# Fitting a nanobody to a PqqD family protein

One aspartate stands out on the helical surface of our target, a PqqD family protein from Bacillota. In the starting model, the nanobody meets it with a salt bridge, a backbone hydrogen bond and the aromatic rings of CDR3. All structures and binding outcomes here are computed predictions, with nothing measured at the bench.

Target sequence: MRLKDNLVLRKVAGQFVIVPVGKRVQEIPNTVYISSSAAFLWDYMKENEFTEEILTDKIMEHYTGVTRETVQEDIRQFLDVLRKNRILEKEPGESEPEGGTVRVVIRK

Starting nanobody: QVQLVESGGGLVRTGGSLRLSCAASGSDFGIVNAKWYRQAPGLQREWIATISFDGQADYASSVEGRFTGSRENEETVYLYLNNLEPEDTAVYYCEVRLFFSGKTYWGQGTQVTVSS

Predicted complex (target, then binder):
Amino acid sequence: MRLKDNLVLRKVAGQFVIVPVGKRVQEIPNTVYISSSAAFLWDYMKENEFTEEILTDKIMEHYTGVTRETVQEDIRQFLDVLRKNRILEKEPGESEPEGGTVRVVIRK
Amino acid sequence: QVQLVESGGGLVRTGGSLRLSCAASGSDFGIVNAKWYRQAPGLQREWIATISFDGQADYASSVEGRFTGSRENEETVYLYLNNLEPEDTAVYYCEVRLFFSGKTYWGQGTQVTVSS
């Protein structure tokens, strides 16, 4: 898996948000806010190909008080949200998710 | 230290509307899902809504069509209460499950009172 280009992470009012820029502004209809731990993964994902296993390992190495099973399940949910919001590059043979009407949303 | 803050309760007339909010702070982990409950005086706590990570919401039949759950982001969720009736008078509670840690937290509740 790989992130699409033209996406930047911003910290706005103490929250991390994925901001589409350039050609992505018309393609990505929703603003996606992420936690600090998800922002930690973004720093890796923006420069590297990754798998669920790789991201799970990154969380397990960096944070305490977590179990591999819980982290693994939550990574799948996180990637599914990124996929539904057209943030991930398509895999060979994949279709783009139904995104509805493309909108530019200015949020707090 | 994780803090879960509920707000938005109050006194409204029958037919009125309120927006409840539930915000988690003090953690690197965001909300995976949130559940809303309410407890009227002398009654058992009642599940009323679940808001999933993807923003999809499910409702108890008693509030479906009148209440709308949504999420602002990974740290804040809302419950919009519309067409309120005196029977909706209760303390409303938010339960959240945090991302990666799997820990759950409850707020202290916010009072909603609907007058005739």

Residues are numbered sequentially along each chain, not by an antibody scheme. The aspartate is the target's Asp74, and its binder partners are Arg97, Phe99 and Phe100. Elsewhere, CDR1 lies against the target's Ser37 and Tyr63, while CDR2 covers its Gln77, Phe78 and Val81. Each candidate is built from the running best and compared with it.

## CDR2 and the edge of CDR3

The first candidate combines Gly55→Asn in CDR2 with Gly102→Pro in CDR3. Gly55 has no steady target contact, and Gly102 only grazes the target's Thr70. Could these edits weaken the interaction?

Prediction: Unlikely; they should strengthen it, and both enter the running best. Asn55 still has no steady partner, Pro102 brushes the target's Gly65, Thr67 and Thr70, and binder Phe29 gains contact with target Val66. Replacing flexible glycines may steady the loops, though neither edit can be credited alone.

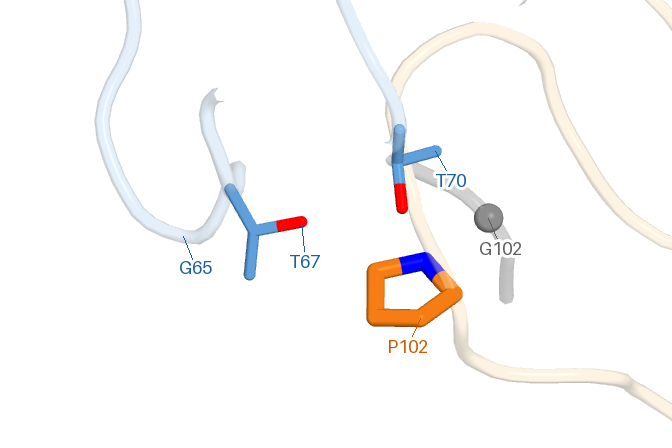
Gly102→Pro beside target Gly65, Thr67 and Thr70, with the old residue in gray, the new in orange and the target's in blue. Dashes in these pictures mark polar contacts in a single prediction; the text counts only contacts that most of the models share.

Binder Asp54 forms a salt bridge with target Lys84 in the starting model, but has no steady contact in the running best. Would Asp54→Ala help or hurt the interaction?

Prediction: Hurt. Alanine finds no partner either, and the binder's Glu74 stops resting on target Ser35. The local contacts do not explain the decline.

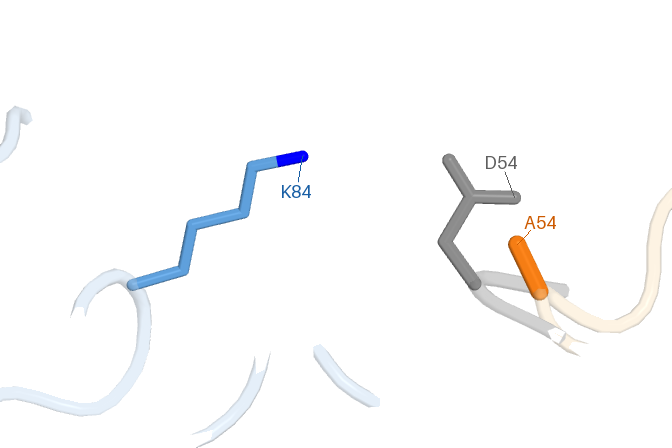
Asp54→Ala, shown with the target's Lys84.

Next door, binder Phe53 lies against the target's Gln77, Val81 and Ile106. Does Phe53→Trp improve complementarity at the interface?

Prediction: No, binding worsens. Tryptophan stays on Gln77 and Val81 and adds a hydrogen bond to Gln77, but loses Ile106. The larger ring may fit this surface less well.

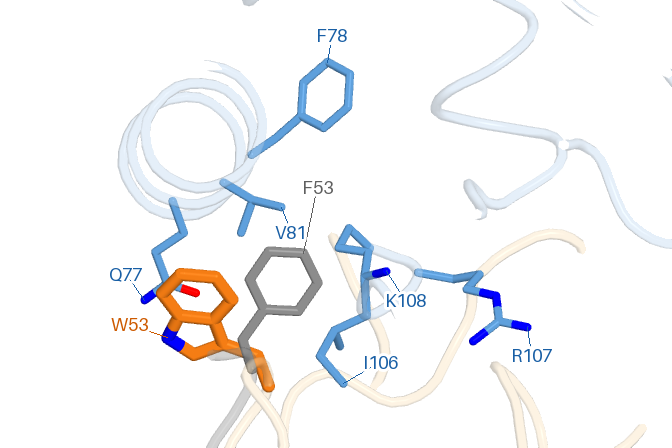
Phe53→Trp among target residues including Gln77, Phe78, Val81 and Ile106.

## CDR1 and the target's serine stretch

This candidate makes Phe29→Trp, Ser101→Gly and Pro102→Tyr. Phe29 sits against the target's Ser37, Tyr63 and Val66, while Ser101 skims its Thr70 and Asp74, and Pro102 its Gly65, Thr67 and Thr70. Could the combination weaken the interaction?

Prediction: Yes, it likely weakens it greatly. The nanobody can no longer be placed reliably, so there are no new contacts to read. Added bulk and a looser CDR3 are both plausible causes.

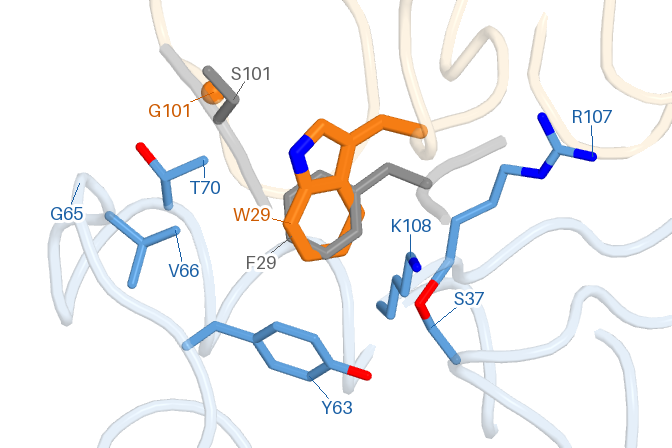
Phe29→Trp and Ser101→Gly, with target residues including Ser37, Tyr63, Val66 and Thr70.

Binder Gly30 makes only glancing contact with target Ser35. Would Gly30→Trp help or hurt?

Prediction: Hurt. The modelled binding position becomes uncertain. There may be too little room for so large a side chain.

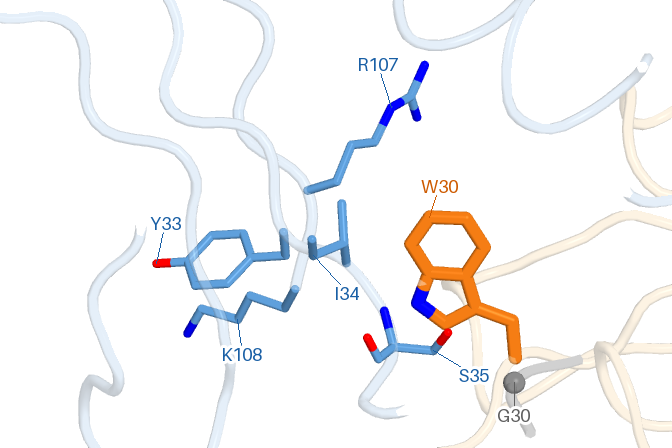
Gly30→Trp near the target's Tyr33, Ile34, Ser35, Arg107 and Lys108.

Binder Asp28 rests on target Ser36 and shares a backbone hydrogen bond with Ser37, while binder Val32 lightly touches target Asp74 and Gln77. Does pairing Asp28→Phe with Val32→Asp improve complementarity?

Prediction: No, binding worsens sharply. No dependable arrangement of the complex emerges. A new negative charge near the target's Asp74 could be repelled, but the ring at position 28 could also be responsible.

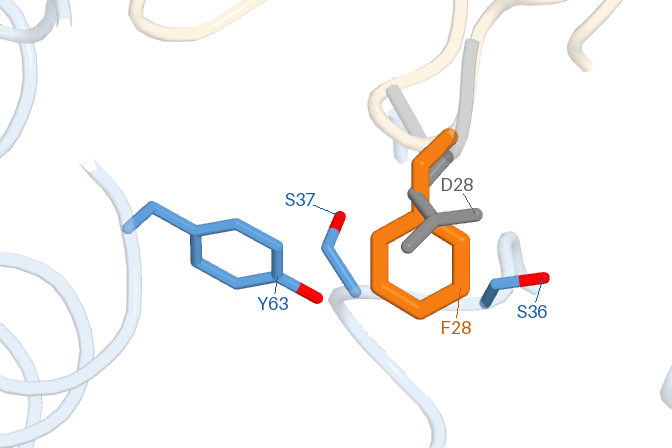
Asp28→Phe laid onto the earlier design's pose, beside target Ser36, Ser37 and Tyr63.

Now Gly30→Ser accompanies Phe53→Tyr. The glycine grazes target Ser35, and the phenylalanine meets target Gln77, Val81 and Ile106. Could these edits weaken the interaction?

Prediction: Unlikely; it should stay similar, and the running best is unchanged. Ser30 still grazes Ser35, while Tyr53 trades Ile106 for a hydrogen bond to target Asp80. Binder Asn55 picks up target Val104, but contacts with the target's Val66, Gln15 and Ser35 fall away elsewhere. Gains and losses may simply cancel.

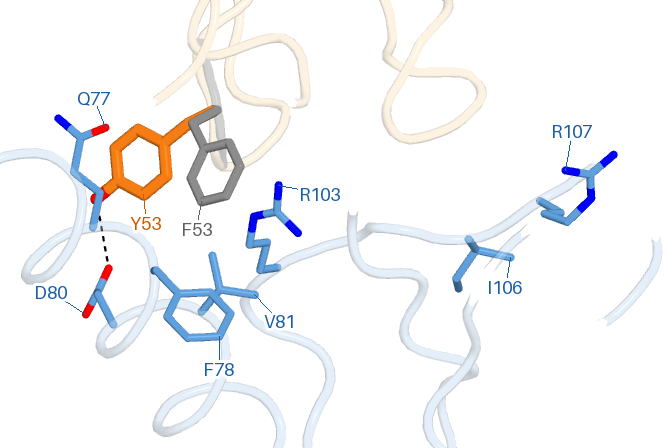
Phe53→Tyr, with target residues including Gln77, Asp80, Val81 and Ile106.

## The CDR3 pocket and the flanking loops

Binder Phe100 occupies a pocket formed by the target's Ser37, Ile59, Val71, Asp74 and Ile75. Would Phe100→Tyr help or hurt the interaction?

Prediction: Help, and Tyr100 joins the running best. It hydrogen-bonds to Ser37, and as the nanobody shifts, it exchanges Ile75 for target Val66 and gains a backbone hydrogen bond with target Thr67. Binder Asp54 and Phe99 also settle against target Val81 and Ser35, respectively. Tyrosine probably suits a greasy pocket that offers its hydroxyl a polar partner.

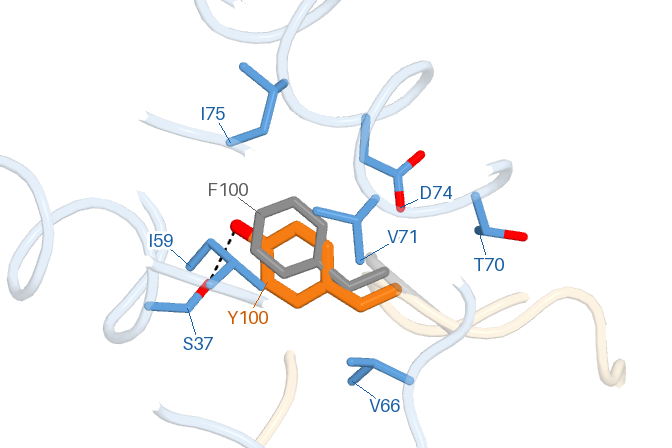
Phe100→Tyr among the target's Ser37, Ile59, Val66, Val71, Asp74 and Ile75.

In this new arrangement, binder Asp28 only brushes target Ser36. Does Asp28→Asn improve complementarity?

Prediction: No, binding worsens. Asparagine makes the same faint contact, and the nanobody moves. The edit removes a charge while keeping a similar shape, but the contacts offer no clear explanation.

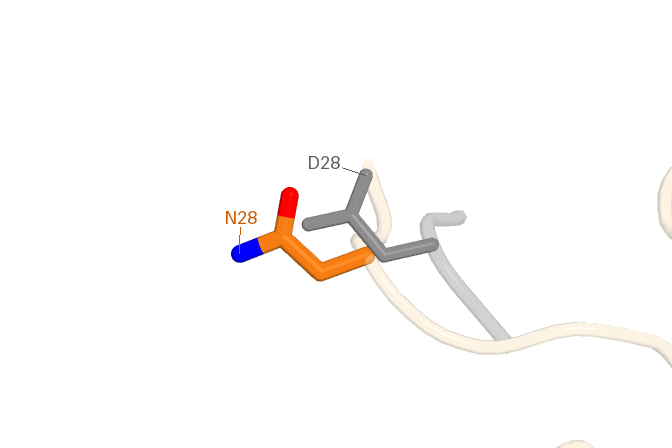
Asp28→Asn, with no target residue close enough to be drawn.

Binder Phe53 now leans on the target's Gln77 and Val81. Could Phe53→Trp weaken the interaction in this setting?

Prediction: Yes, it likely does. The ring swaps Gln77 for target Phe78, the pose changes, and binder Asp54 loses Val81. Tryptophan has now fared worse in two backgrounds, which suggests it is too bulky here.

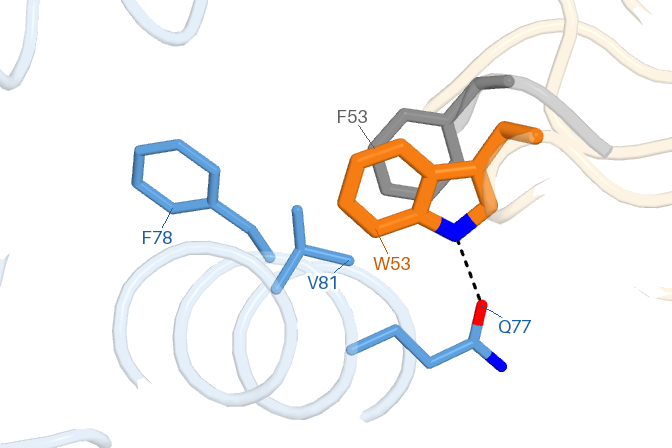
Phe53→Trp beside the target's Gln77, Phe78 and Val81.

Another candidate joins Phe29→Ile and Asn33→Ser to Phe53→Trp. Phe29 touches target Tyr63, Asn33 has no steady partner, and Phe53 meets target Gln77 and Val81. Would this set help or hurt?

Prediction: Hurt. In a shifted pose, Ile29 keeps Tyr63, which binder Tyr100 also reaches, and Ser33 remains unengaged. Trp53 holds only Val81, and binder Asp54 loses its contact there. Tryptophan is a reasonable suspect, although the other edits may contribute.

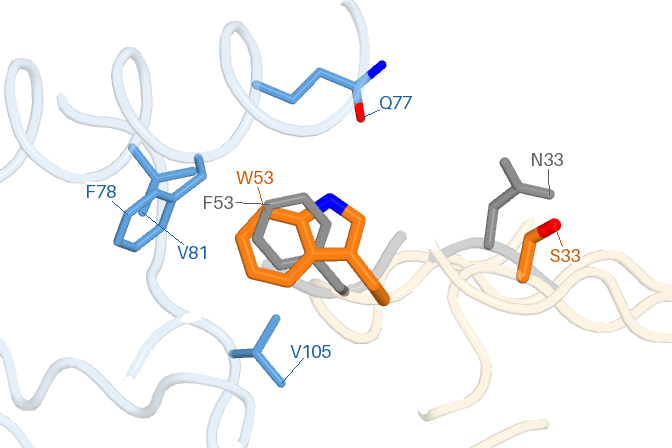
Phe53→Trp and Asn33→Ser, with target Gln77, Phe78, Val81 and Val105.

In the running best, binder Asp54 sits against target Val81. Does Asp54→Ala improve the fit here?

Prediction: No, binding worsens. The nanobody shifts and alanine makes no steady contact, perhaps because it is too short to reach Val81.

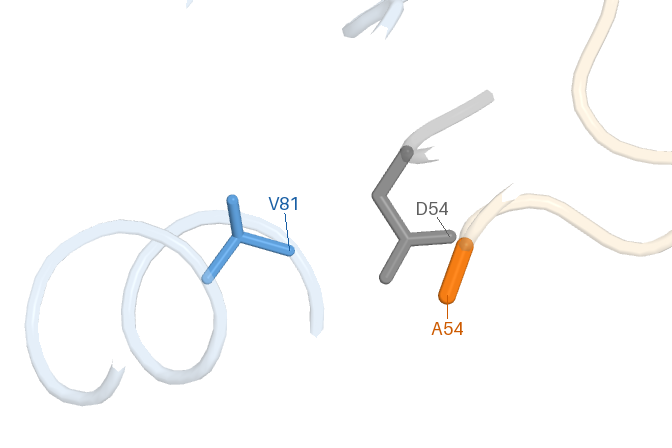
Asp54→Ala, shown with the target's Val81.

The next candidate combines Val32→Ala, Asp54→Ala and Ala57→Pro. Val32 skims the target's Asp74 and Gln77, Asp54 rests on its Val81, and Ala57 has no steady contact. Could these edits weaken the interaction?

Prediction: Unlikely; they should strengthen it greatly, and all three are carried forward. The nanobody repositions, bringing Ala54 against Gln77 and moving binder Phe53 from Val81 to target Phe78. The binder's Glu74 and Phe99 both gain target Lys108, while Ala32 and Pro57 have no steady partners.

Since Asp54→Ala alone is unfavorable both times, the gain appears to need at least one of the other edits. A smaller residue at 32 or a stiffer CDR2 may allow a different seating, but their roles cannot be separated.

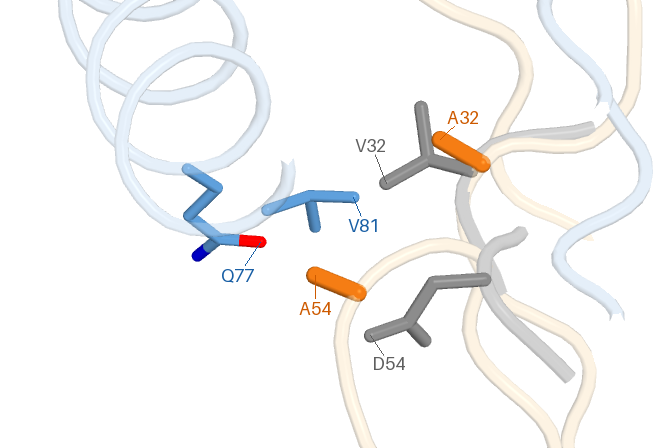
Asp54→Ala and Val32→Ala near target Gln77 and Val81, with the old binder laid onto the new pose.

## The CDR3 turn and the aromatic contacts

Binder Ser101 makes only light contact with the target's Gly65, Thr67 and Thr70. Would Ser101→Gly help or hurt?

Prediction: Hurt, and badly. The complex has no reliable pose, just as with the earlier candidate containing this edit. Glycine may loosen the turn that presents Tyr100, so a residue with little contact can still matter.

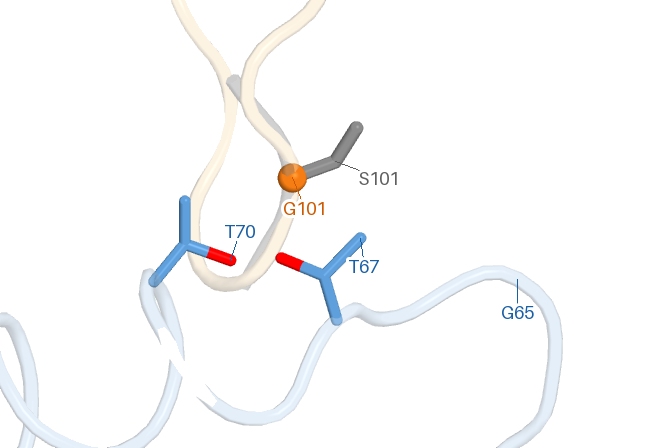
Ser101→Gly beside target Gly65, Thr67 and Thr70.

Consider Asp28→Glu, Phe53→Tyr and Phe99→His together. Asp28 grazes the target's Ser36, Phe53 lies on its Gln77, Phe78 and Lys108, and Phe99 meets its Asp74 and Lys108. Do these edits improve complementarity?

Prediction: No, binding worsens greatly. As the pose changes, Glu28 reaches target Tyr63, Tyr53 exchanges Lys108 for target Val81, and His99 keeps only a faint touch on Asp74. Binder Glu74 also loses Lys108. Reduced packing around that lysine may be the cost, though no single edit can be blamed.

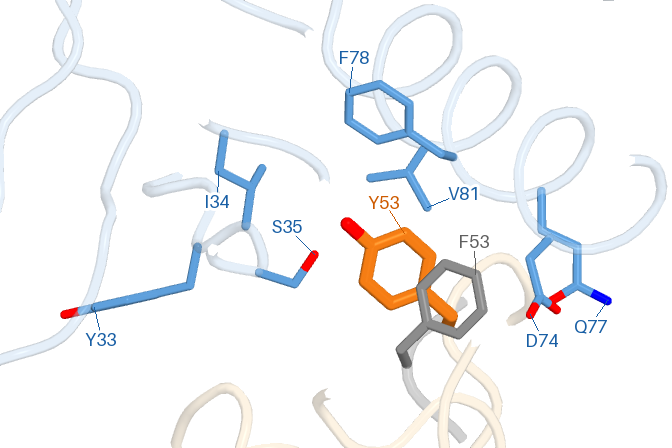
Phe53→Tyr, with target residues including Asp74, Gln77, Phe78 and Val81.

Binder Tyr100 hydrogen-bonds to the target's Ser37 and nestles among its Ile59, Val66, Val71 and Asp74. Could the reversal Tyr100→Phe weaken the interaction?

Prediction: Yes, likely by a wide margin. Phenylalanine keeps the pocket contacts and backbone hydrogen bonds, and even adds target Ile75. However, the hydrogen bond to Ser37 disappears, and binder Phe29 loses Val66. Because only a hydroxyl is removed, its bond to Ser37 is the likeliest reason tyrosine is favored.

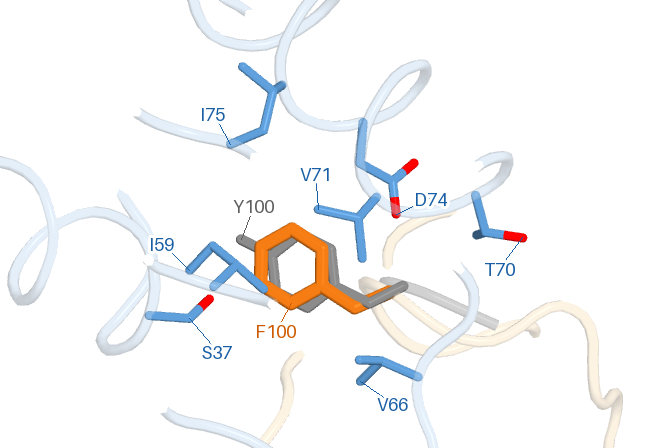
Tyr100→Phe among the target's Ser37, Ile59, Val66, Val71, Asp74 and Ile75.

## The whole interface

The best design carries Val32→Ala, Asp54→Ala, Gly55→Asn, Ala57→Pro, Phe100→Tyr and Gly102→Pro. It is predicted to bind far better than the start, with a confidently modelled interface.

Final nanobody: QVQLVESGGGLVRTGGSLRLSCAASGSDFGIANAKWYRQAPGLQREWIATISFANQPDYASSVEGRFTGSRENEETVYLYLNNLEPEDTAVYYCEVRLFYSPKTYWGQGTQVTVSS

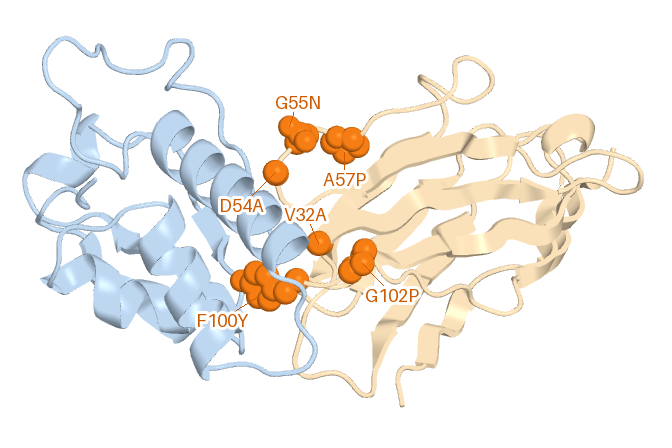
The final complex, with the target in pale blue, the binder in pale orange and side chains that differ from the start as orange spheres.

The predictions favor tyrosine at binder position 100, where the ring fills a largely hydrophobic pocket and the hydroxyl reaches target Ser37. Around it, the favored design keeps Arg97 and Phe99 against target Asp74, serine at 101 and proline at 102. Binder Phe29 covers target Tyr63 and Val66, while Phe53 covers target Gln77, Phe78 and Lys108. Framework residues 71 to 74 add contacts, including to the target's Arg107 and Lys108, though no edit tests them.

Alanines at binder positions 32 and 54 with proline at 57 are favored as a set, as is the pair Asn55 and Pro102. The predictions argue against Ala54 alone, asparagine at 28 and tryptophan at 30 or 53, and most strongly against putting glycine at 101 or removing the hydroxyl from Tyr100.